The target is a bacterial cyclase.

Target sequence: MPYVLVRHKVTNYASWKTVFDQDGATRQANGSQGGRLFRNAQDPNEVVILLEWSDLEKARQFTQSQDLRETMRKAGVLDIPDIYFLEELEQVAM

Starting minibinder: NNHLSSAEKVAEVIKKYKEIFKKIAEKSGNPLPKEFYREFMENPENITIDALKKFRKKIKKQMNKEKDAALYSAFLKMDYAILAFIEELEEAMQ

Structure prediction before any mutation:
């Protein structure tokens, strides 16, 4: 199962979250299966997003798209995003 | 109206992005990020919006062929960085 991990800084978390949520249907239409949203405990405007994807090529096409770039600008993404394409190896026992 | 000329604003943008592109070129196992750094950051007289857009198309073409996840992530970050550079240059030129 492919995953995409995204890290970026935002101007305002609440404003960013509104745009992120509004884009949810677009992500789902492009193959996103949902995921988890995190925030840096030491920087409340640095977000980390882990999304599961139906296939790697759809994830690559979406993350390089002009539409996502415009959505990130509208949402107030400040820095150059880090975007990683991951595969799950195993769940690690406690 | 601020006290920096358009030329001084452009120089500040180039200085900012030189550090960003240096880091990208240092981490890359592919020649394109190093080629970009040499062509533009080491030769700032070559910097034009049209030349940057042309190089961005070269990156996108390579991304469409790239199967290595680490290289794809690096090209994706470079593409986002070049677009951000273009946008800040355009703003500085106004």
């Amino acid at each position: 199962m492919p995953y995409v991990l995204v890290r970026h800084k935002v101007t305002n978390y609440a404003s960013w979250k509104t745009v992120f949520d509004q884009d949810g249907a677009t992500r789902q239409a492009n193959g996103s299966q949902g995921g988890r949203l995190f925030r840096n405990a030491q920087d409340p405007n640095e977000v980390v997003i882990l999304l599961e994807w139906s296939d790697l090529e759809k994830a690559r096409q979406f993350t390089q798209s002009q539409d996502l770039r415009e959505t990130m600008r509208k949402a107030g993404v400040l820095d150059i995003p880090d975007i990683y394409f991951l595969e799950e190896l195993e769940q690690v026992a406690m | 109206n601020n006290h920096l000329s358009s030329a001084e604003k452009v120089a500040e943008v180039i200085k900012k992005y030189k550090e960003i592109f240096k880091k990208i070129a240092e981490k890359s196992g592919n020649p394109l990020p190093k080629e970009f750094y040499r062509e533009f950051m080491e030769n700032p007289e070559n910097i034009t919006i049209d030349a940057l857009k042309k190089f961005r198309k070269k990156i996108k073409k390579q991304m469409n062929k790239e199967k290595d996840a680490a290289l794809y992530s690096a090209f994706l970050k470079m593409d986002y960085a070049i677009l951000a550079f273009i946008e800040e240059l355009e703003e500085a030129m106004q």

All structures and binding effects described here are computed, with nothing measured in the lab.

Round 1 makes N30L + Y72F in the binder, and the result ranks higher than the starting design, becoming the parent. Loop position 30 has no lasting contact with the target as either Asn or Leu. On helix 4, Phe72 keeps the tyrosine's ring contacts with target Arg60 and Phe85 but gives up its hydrogen bonds to Gln64 and the Arg60 backbone. Binder Tyr80 also gains a backbone hydrogen bond to target Arg69. The hydroxyl looks dispensable, though neither mutation can take the credit alone.

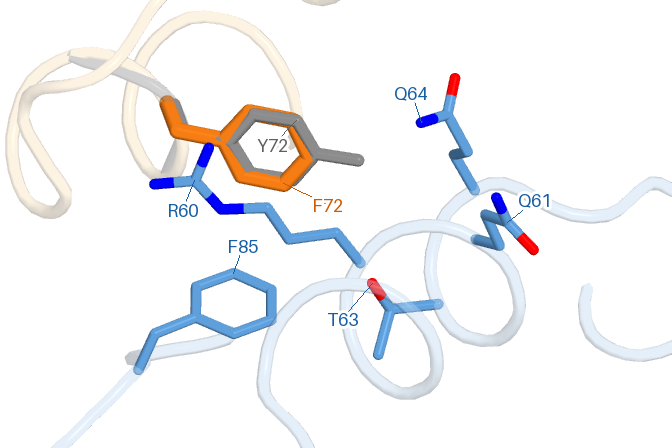
Y72F beside target Arg60, Gln64 and Phe85, with the old side chain in gray, the new one in orange and target residues in blue. Throughout, dashed lines are the polar contacts of just the one model drawn; some don't hold up in repeat predictions, and the text doesn't count them.

Round 2 tries A69S, which is predicted to stabilize the complex. Ala69, on binder helix 4, only grazes target Arg60 and Phe85. Serine adds a hydroxyl that hydrogen bonds to Arg60, and binder Lys60 picks up a hydrogen bond to target Gln64. The likely benefit is a polar partner for the arginine at very little cost in bulk. Ser69 is carried forward.

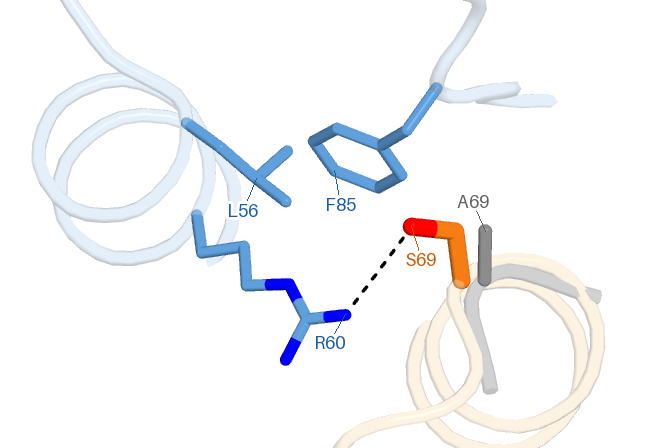
A69S with target Leu56, Arg60 and Phe85.

In round 3, I20K + A81L scores far below the parent and is dropped. Ile20 on binder helix 1 lightly brushes target Ile80, a contact that lysine does not maintain. On helix 4, Ala81 rests against the same Ile80, as does its leucine replacement. Leucine may crowd a spot sized for a methyl group, or lysine may put a charge in hydrophobic surroundings, but the pair does not separate these possibilities.

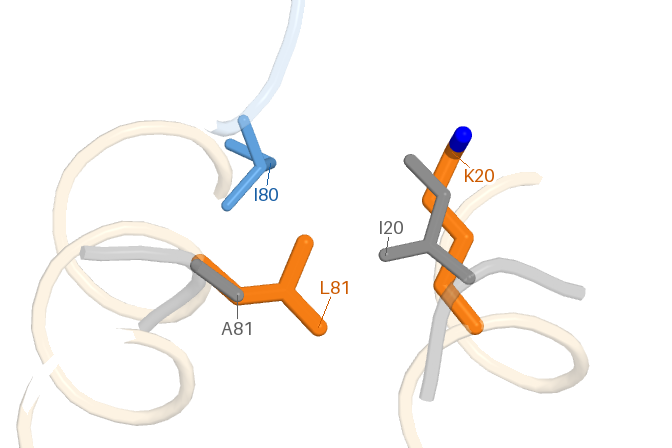
I20K + A81L around target Ile80.

Round 4 combines S73G + K77A and ranks far lower, so the parent stays. Both helix 4 residues have defined jobs in the parent: Ser73 hydrogen bonds to the backbone of target Ile83, while Lys77 lies against target Ile80 and forms a salt bridge with Asp82. The variant cannot be placed reliably on the target, leaving no new contacts to read. Stripping these side chains plausibly loosens the hold on the target strand, and glycine may also weaken the helix.

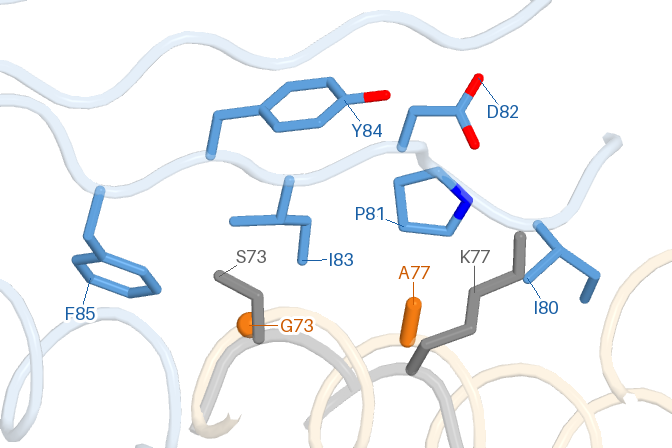
S73G + K77A along the target stretch from Ile80 to Phe85.

Round 5 is E19A, which scores about level with the parent and is not kept. Neither glutamate nor alanine at this helix 1 position engages the target consistently, which fits the indifference to losing the charge.

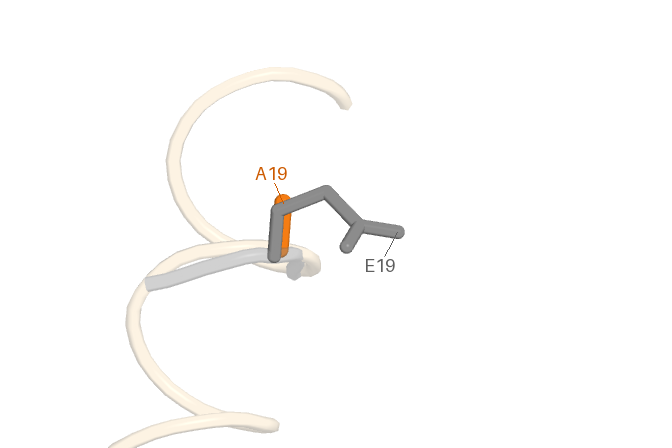
E19A on the binder, with no target residue near enough to draw.

Round 6 brings N64K + A81R, a pair expected to hurt badly. In the parent, Asn64 on helix 3 just reaches target Gln64, and Ala81 sits against target Ile80. With the mutations, the prediction finds no dependable binding arrangement. A long, charged arginine seems a poor match for a close hydrophobic contact, although Lys64 could share the blame. Both are discarded.

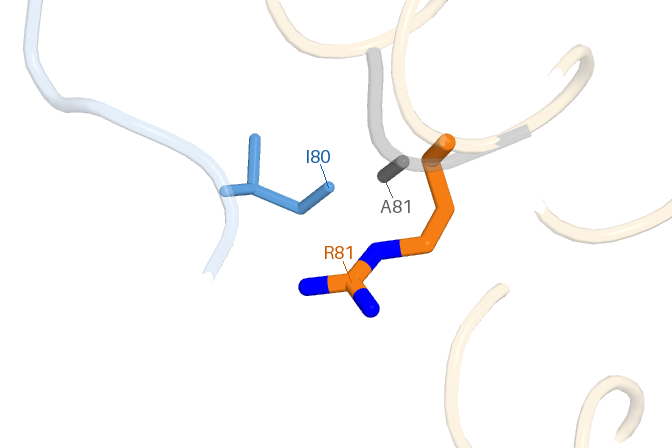
A81R next to target Ile80.

Round 7 tests K77R alone, and it is far inferior by the score. Like lysine, arginine lies against target Ile80 and pairs with Asp82. The only loss is elsewhere, in a hydrogen bond from binder Lys60 to target Gln64, so the contacts do not really explain the size of the drop. Perhaps the broad guanidinium group fits less comfortably than lysine's compact amine. The parent keeps Lys77.

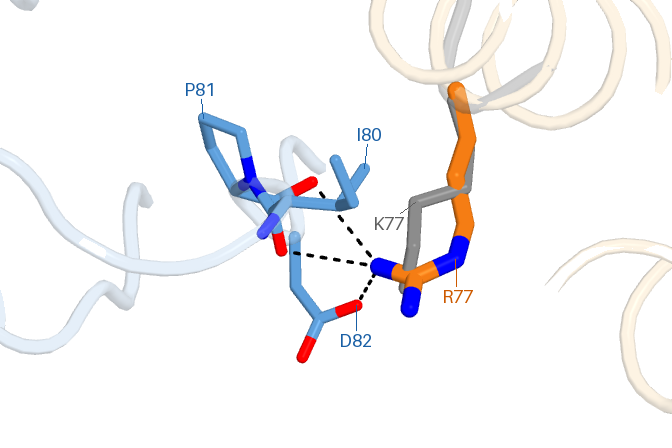
K77R with target Ile80, Pro81 and Asp82.

In round 8, S73V is predicted to destabilize the complex severely and is rejected. Valine trades serine's hydrogen bond to the target Ile83 backbone for nonpolar contact with Ile83 and Phe85. Hydrogen bonds also vanish from binder Lys60 to target Gln64, and from binder Ser69 and the Lys67 backbone to target Arg60. A reasonable reading is that the branched side chain leaves a backbone polar group unpartnered while nudging its neighbors out of position.

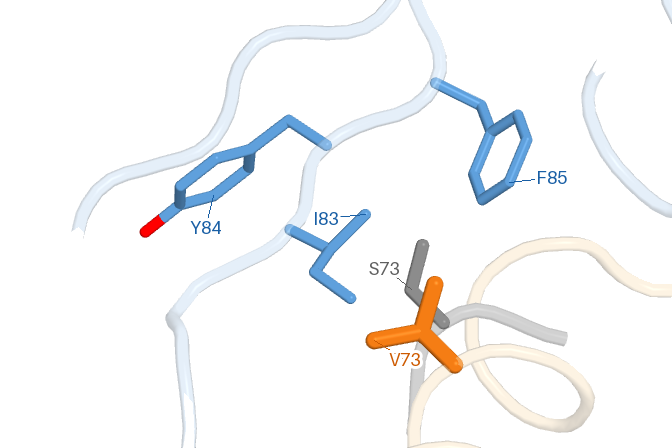
S73V facing target Ile83, Tyr84 and Phe85.

Round 9 introduces A84L, which ranks far below the parent. Ala84 on helix 4 skims target Ile80, and leucine manages only glancing contact with Asp79 and Ile80. Binder Ile20 now settles against Ile80, but binder Tyr80 loses both its hydrogen bond to the target Thr63 backbone and its contact with Ile83. A bond from binder Lys60 to target Gln64 goes too. The added bulk appears to unseat Tyr80, and Ala84 stays.

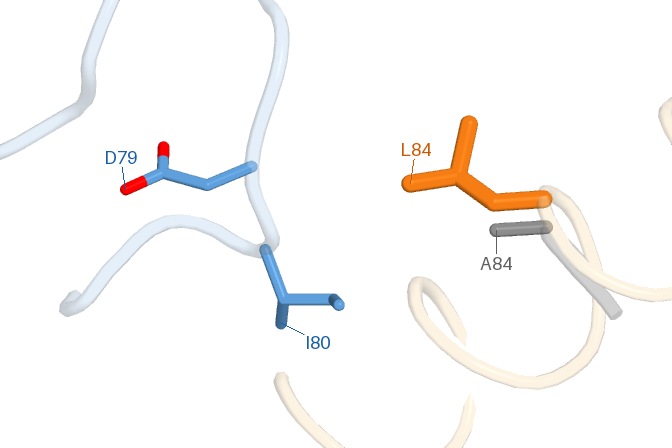
A84L near target Asp79 and Ile80.

Round 10 restores the tyrosine with F72Y, leaving the ranking essentially unchanged. The ring still lies against target Arg60 and Phe85, and the hydrogen bonds to Gln64 and the Arg60 backbone return. They may only repay the cost of taking the hydroxyl out of water. This hints that N30L mattered in round 1, although it is not tested alone and Ser69 has since been added. Phe72 remains in the parent.

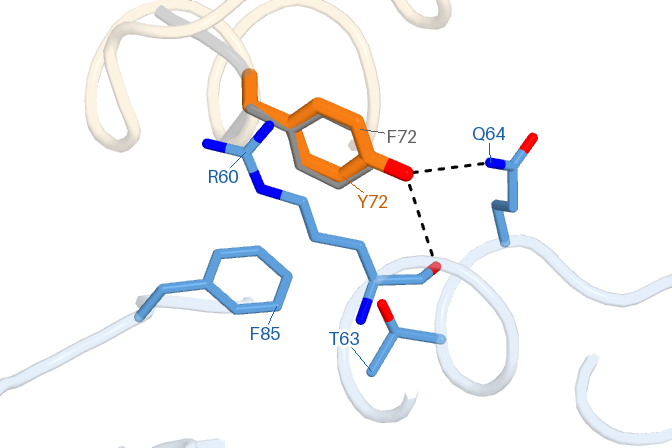
F72Y among target Arg60, Thr63, Gln64 and Phe85.

Round 11 pairs F72M + A81H and scores much lower, so neither is adopted. No trustworthy placement emerges for this variant. Methionine replaces the flat ring that meets target Arg60 and Phe85 with a flexible chain, while histidine puts a polar ring where alanine meets target Ile80. Every variant that enlarges binder position 81 has fared very poorly, which is suggestive, but each also carries another mutation.

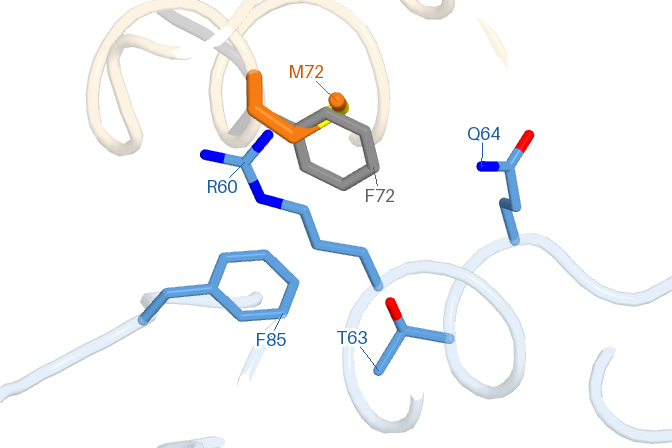
F72M laid onto the earlier design's pose, with target Arg60, Thr63, Gln64 and Phe85.

Round 12 makes R56E, which is expected to help. Arg56 on binder helix 3 sits close to target Arg69, putting positive charges side by side. Glutamate forms no persistent contact with the target, so the gain probably comes from relieving repulsion. Along the same helix, binder Asn64 gains a hydrogen bond to target Gln64 as binder Lys60 loses one. This variant becomes the parent.

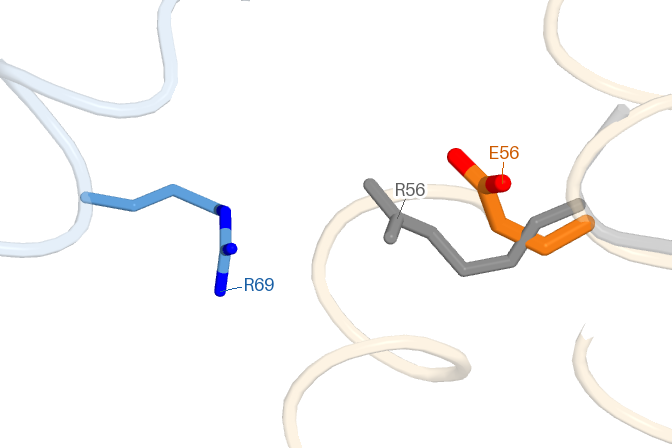
R56E and target Arg69.

In round 13, F72L is inferior by the score and is set aside. Leucine still touches target Arg60 and Phe85, but the surrounding contacts rearrange. Binder Met63 gains a backbone hydrogen bond to target Arg60, and binder Ser69 and Ser73 meet target Phe85 and Tyr84, respectively. Meanwhile, binder Lys60 and Asn64 lose hydrogen bonds to target Gln64, and Lys67 loses its link to Arg60. An aromatic ring seems to organize this patch better than an aliphatic group.

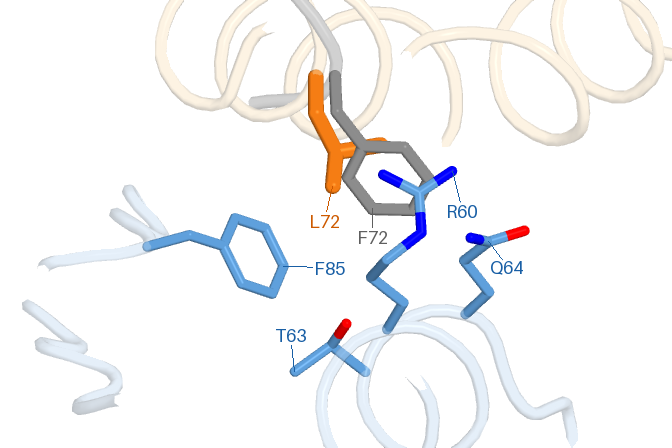
F72L with target Arg60, Thr63, Gln64 and Phe85.

Round 14 tries S73L, and it ranks far lower than the parent. Leucine spreads across target Ile83, Tyr84 and Phe85 but cannot hydrogen bond to the Ile83 backbone. As with valine, binder Lys67 and Ser69 lose their bonds to target Arg60, and here binder Leu76 also comes away from Ile83. Extra hydrophobic surface is apparently no substitute for a small, well-placed hydroxyl, and Ser73 is retained.

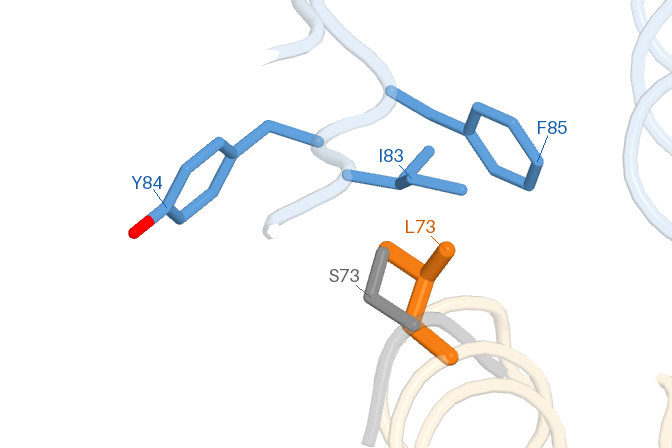
S73L beside target Ile83, Tyr84 and Phe85.

Round 15 applies F72Y + E90K and roughly ties with the parent, which stays in place. Tyr72 again adds hydrogen bonds to target Gln64 and the Arg60 backbone while preserving the ring contacts. Position 90, toward the end of helix 4, has no regular target partner with either charge, so the reversal presumably has little to act on.

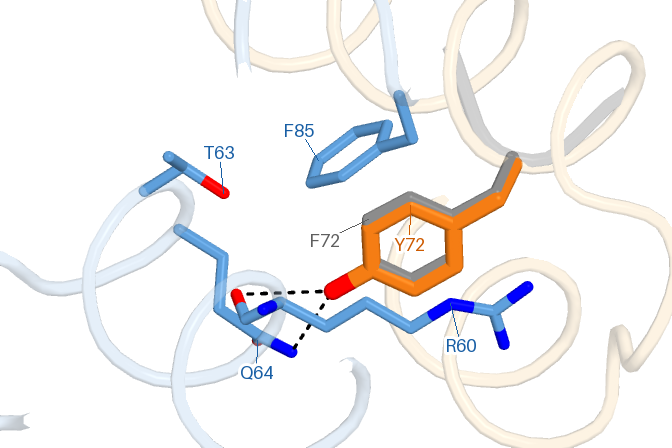
F72Y, from the pair with E90K, near target Arg60, Gln64 and Phe85.

Round 16 puts F72Y alone into the Glu56 parent, and it scores about the same. The tyrosine makes its familiar ring contacts and hydrogen bonds, while binder Lys60 loses its bond to the target Gln64 backbone. The hydroxyl again brings no net predicted benefit, and Phe72 stays.

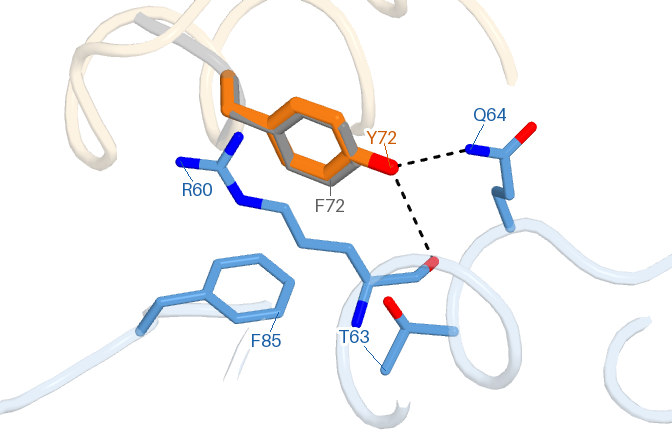
F72Y shown with target Arg60, Thr63, Gln64 and Phe85.

Round 17 is I20F, which is predicted to destabilize the complex and is not kept. Phenylalanine reaches from helix 1 to make firmer contact with target Ile80 than isoleucine does, so the contacts alone do not account for the decline. One possibility is that the larger ring disturbs the fit between the binder's own helices.

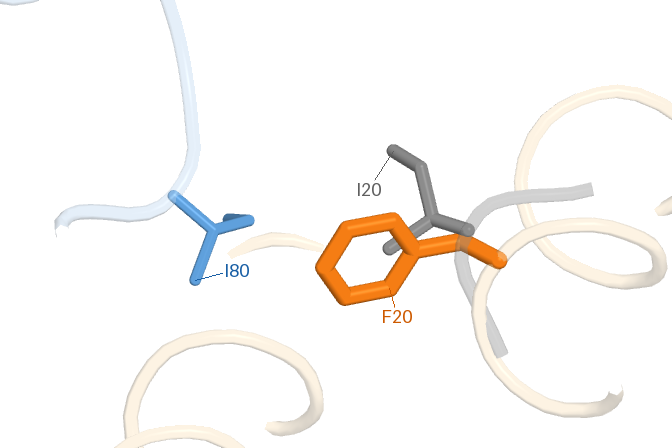
I20F next to target Ile80.

The best design overall is the one from round 12, carrying N30L + R56E + A69S + Y72F. It ranks far higher than the start, and its interface is predicted with confidence.

Final sequence: NNHLSSAEKVAEVIKKYKEIFKKIAEKSGLPLPKEFYREFMENPENITIDALKKFEKKIKKQMNKEKDSALFSAFLKMDYAILAFIEELEEAMQ

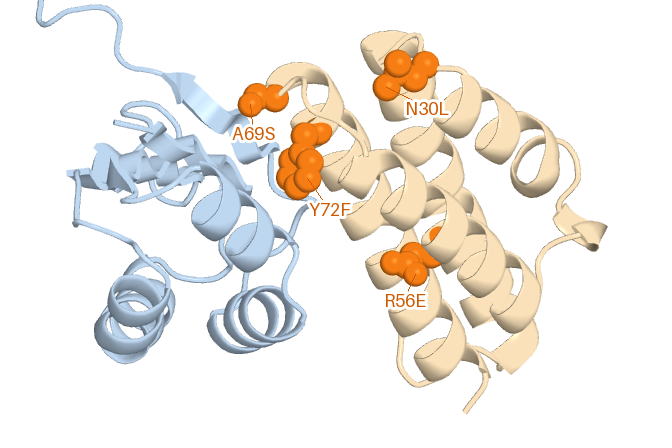
The whole final complex, with the target in pale blue, the binder in pale orange and side chains that differ from the start as orange spheres.

For this target, the predictions favor an interface carried by binder helix 4. Position 72 prefers an aromatic ring against target Arg60 and Phe85, with Phe and Tyr about equal. Serine suits position 69, where it bonds to target Arg60, and position 73, where it reaches the Ile83 backbone. At 77, lysine is strongly preferred to arginine for covering target Ile80 and pairing with Asp82, even though target Arg7 is nearby.

Several unmutated binder residues complete the modelled interface, so their importance is inferred only from structure. Leu76 nestles among target Thr63, Gln64, Ile83 and Phe85. Tyr80 bonds to the target Thr63 backbone and contacts Arg69, Met72, Pro81 and Ile83. Leu83 leans on target Arg69, and Glu87 forms a salt bridge with target Arg73. From helix 3 and the following loop, binder Lys60, Met63 and Asn64 hold target Gln64, while the backbones of Glu66 and Lys67 engage target Arg60.

The predictions also favor glutamate over arginine at binder position 56, near target Arg69. They argue against hydrophobic replacements for Ser73, leucine at 72 or 84, and phenylalanine at 20. Keeping Ala81 small looks prudent too, although that evidence comes only from paired mutations. Around target Ile80 and the adjoining strand, small side chains that preserve the existing fit are favored over added bulk.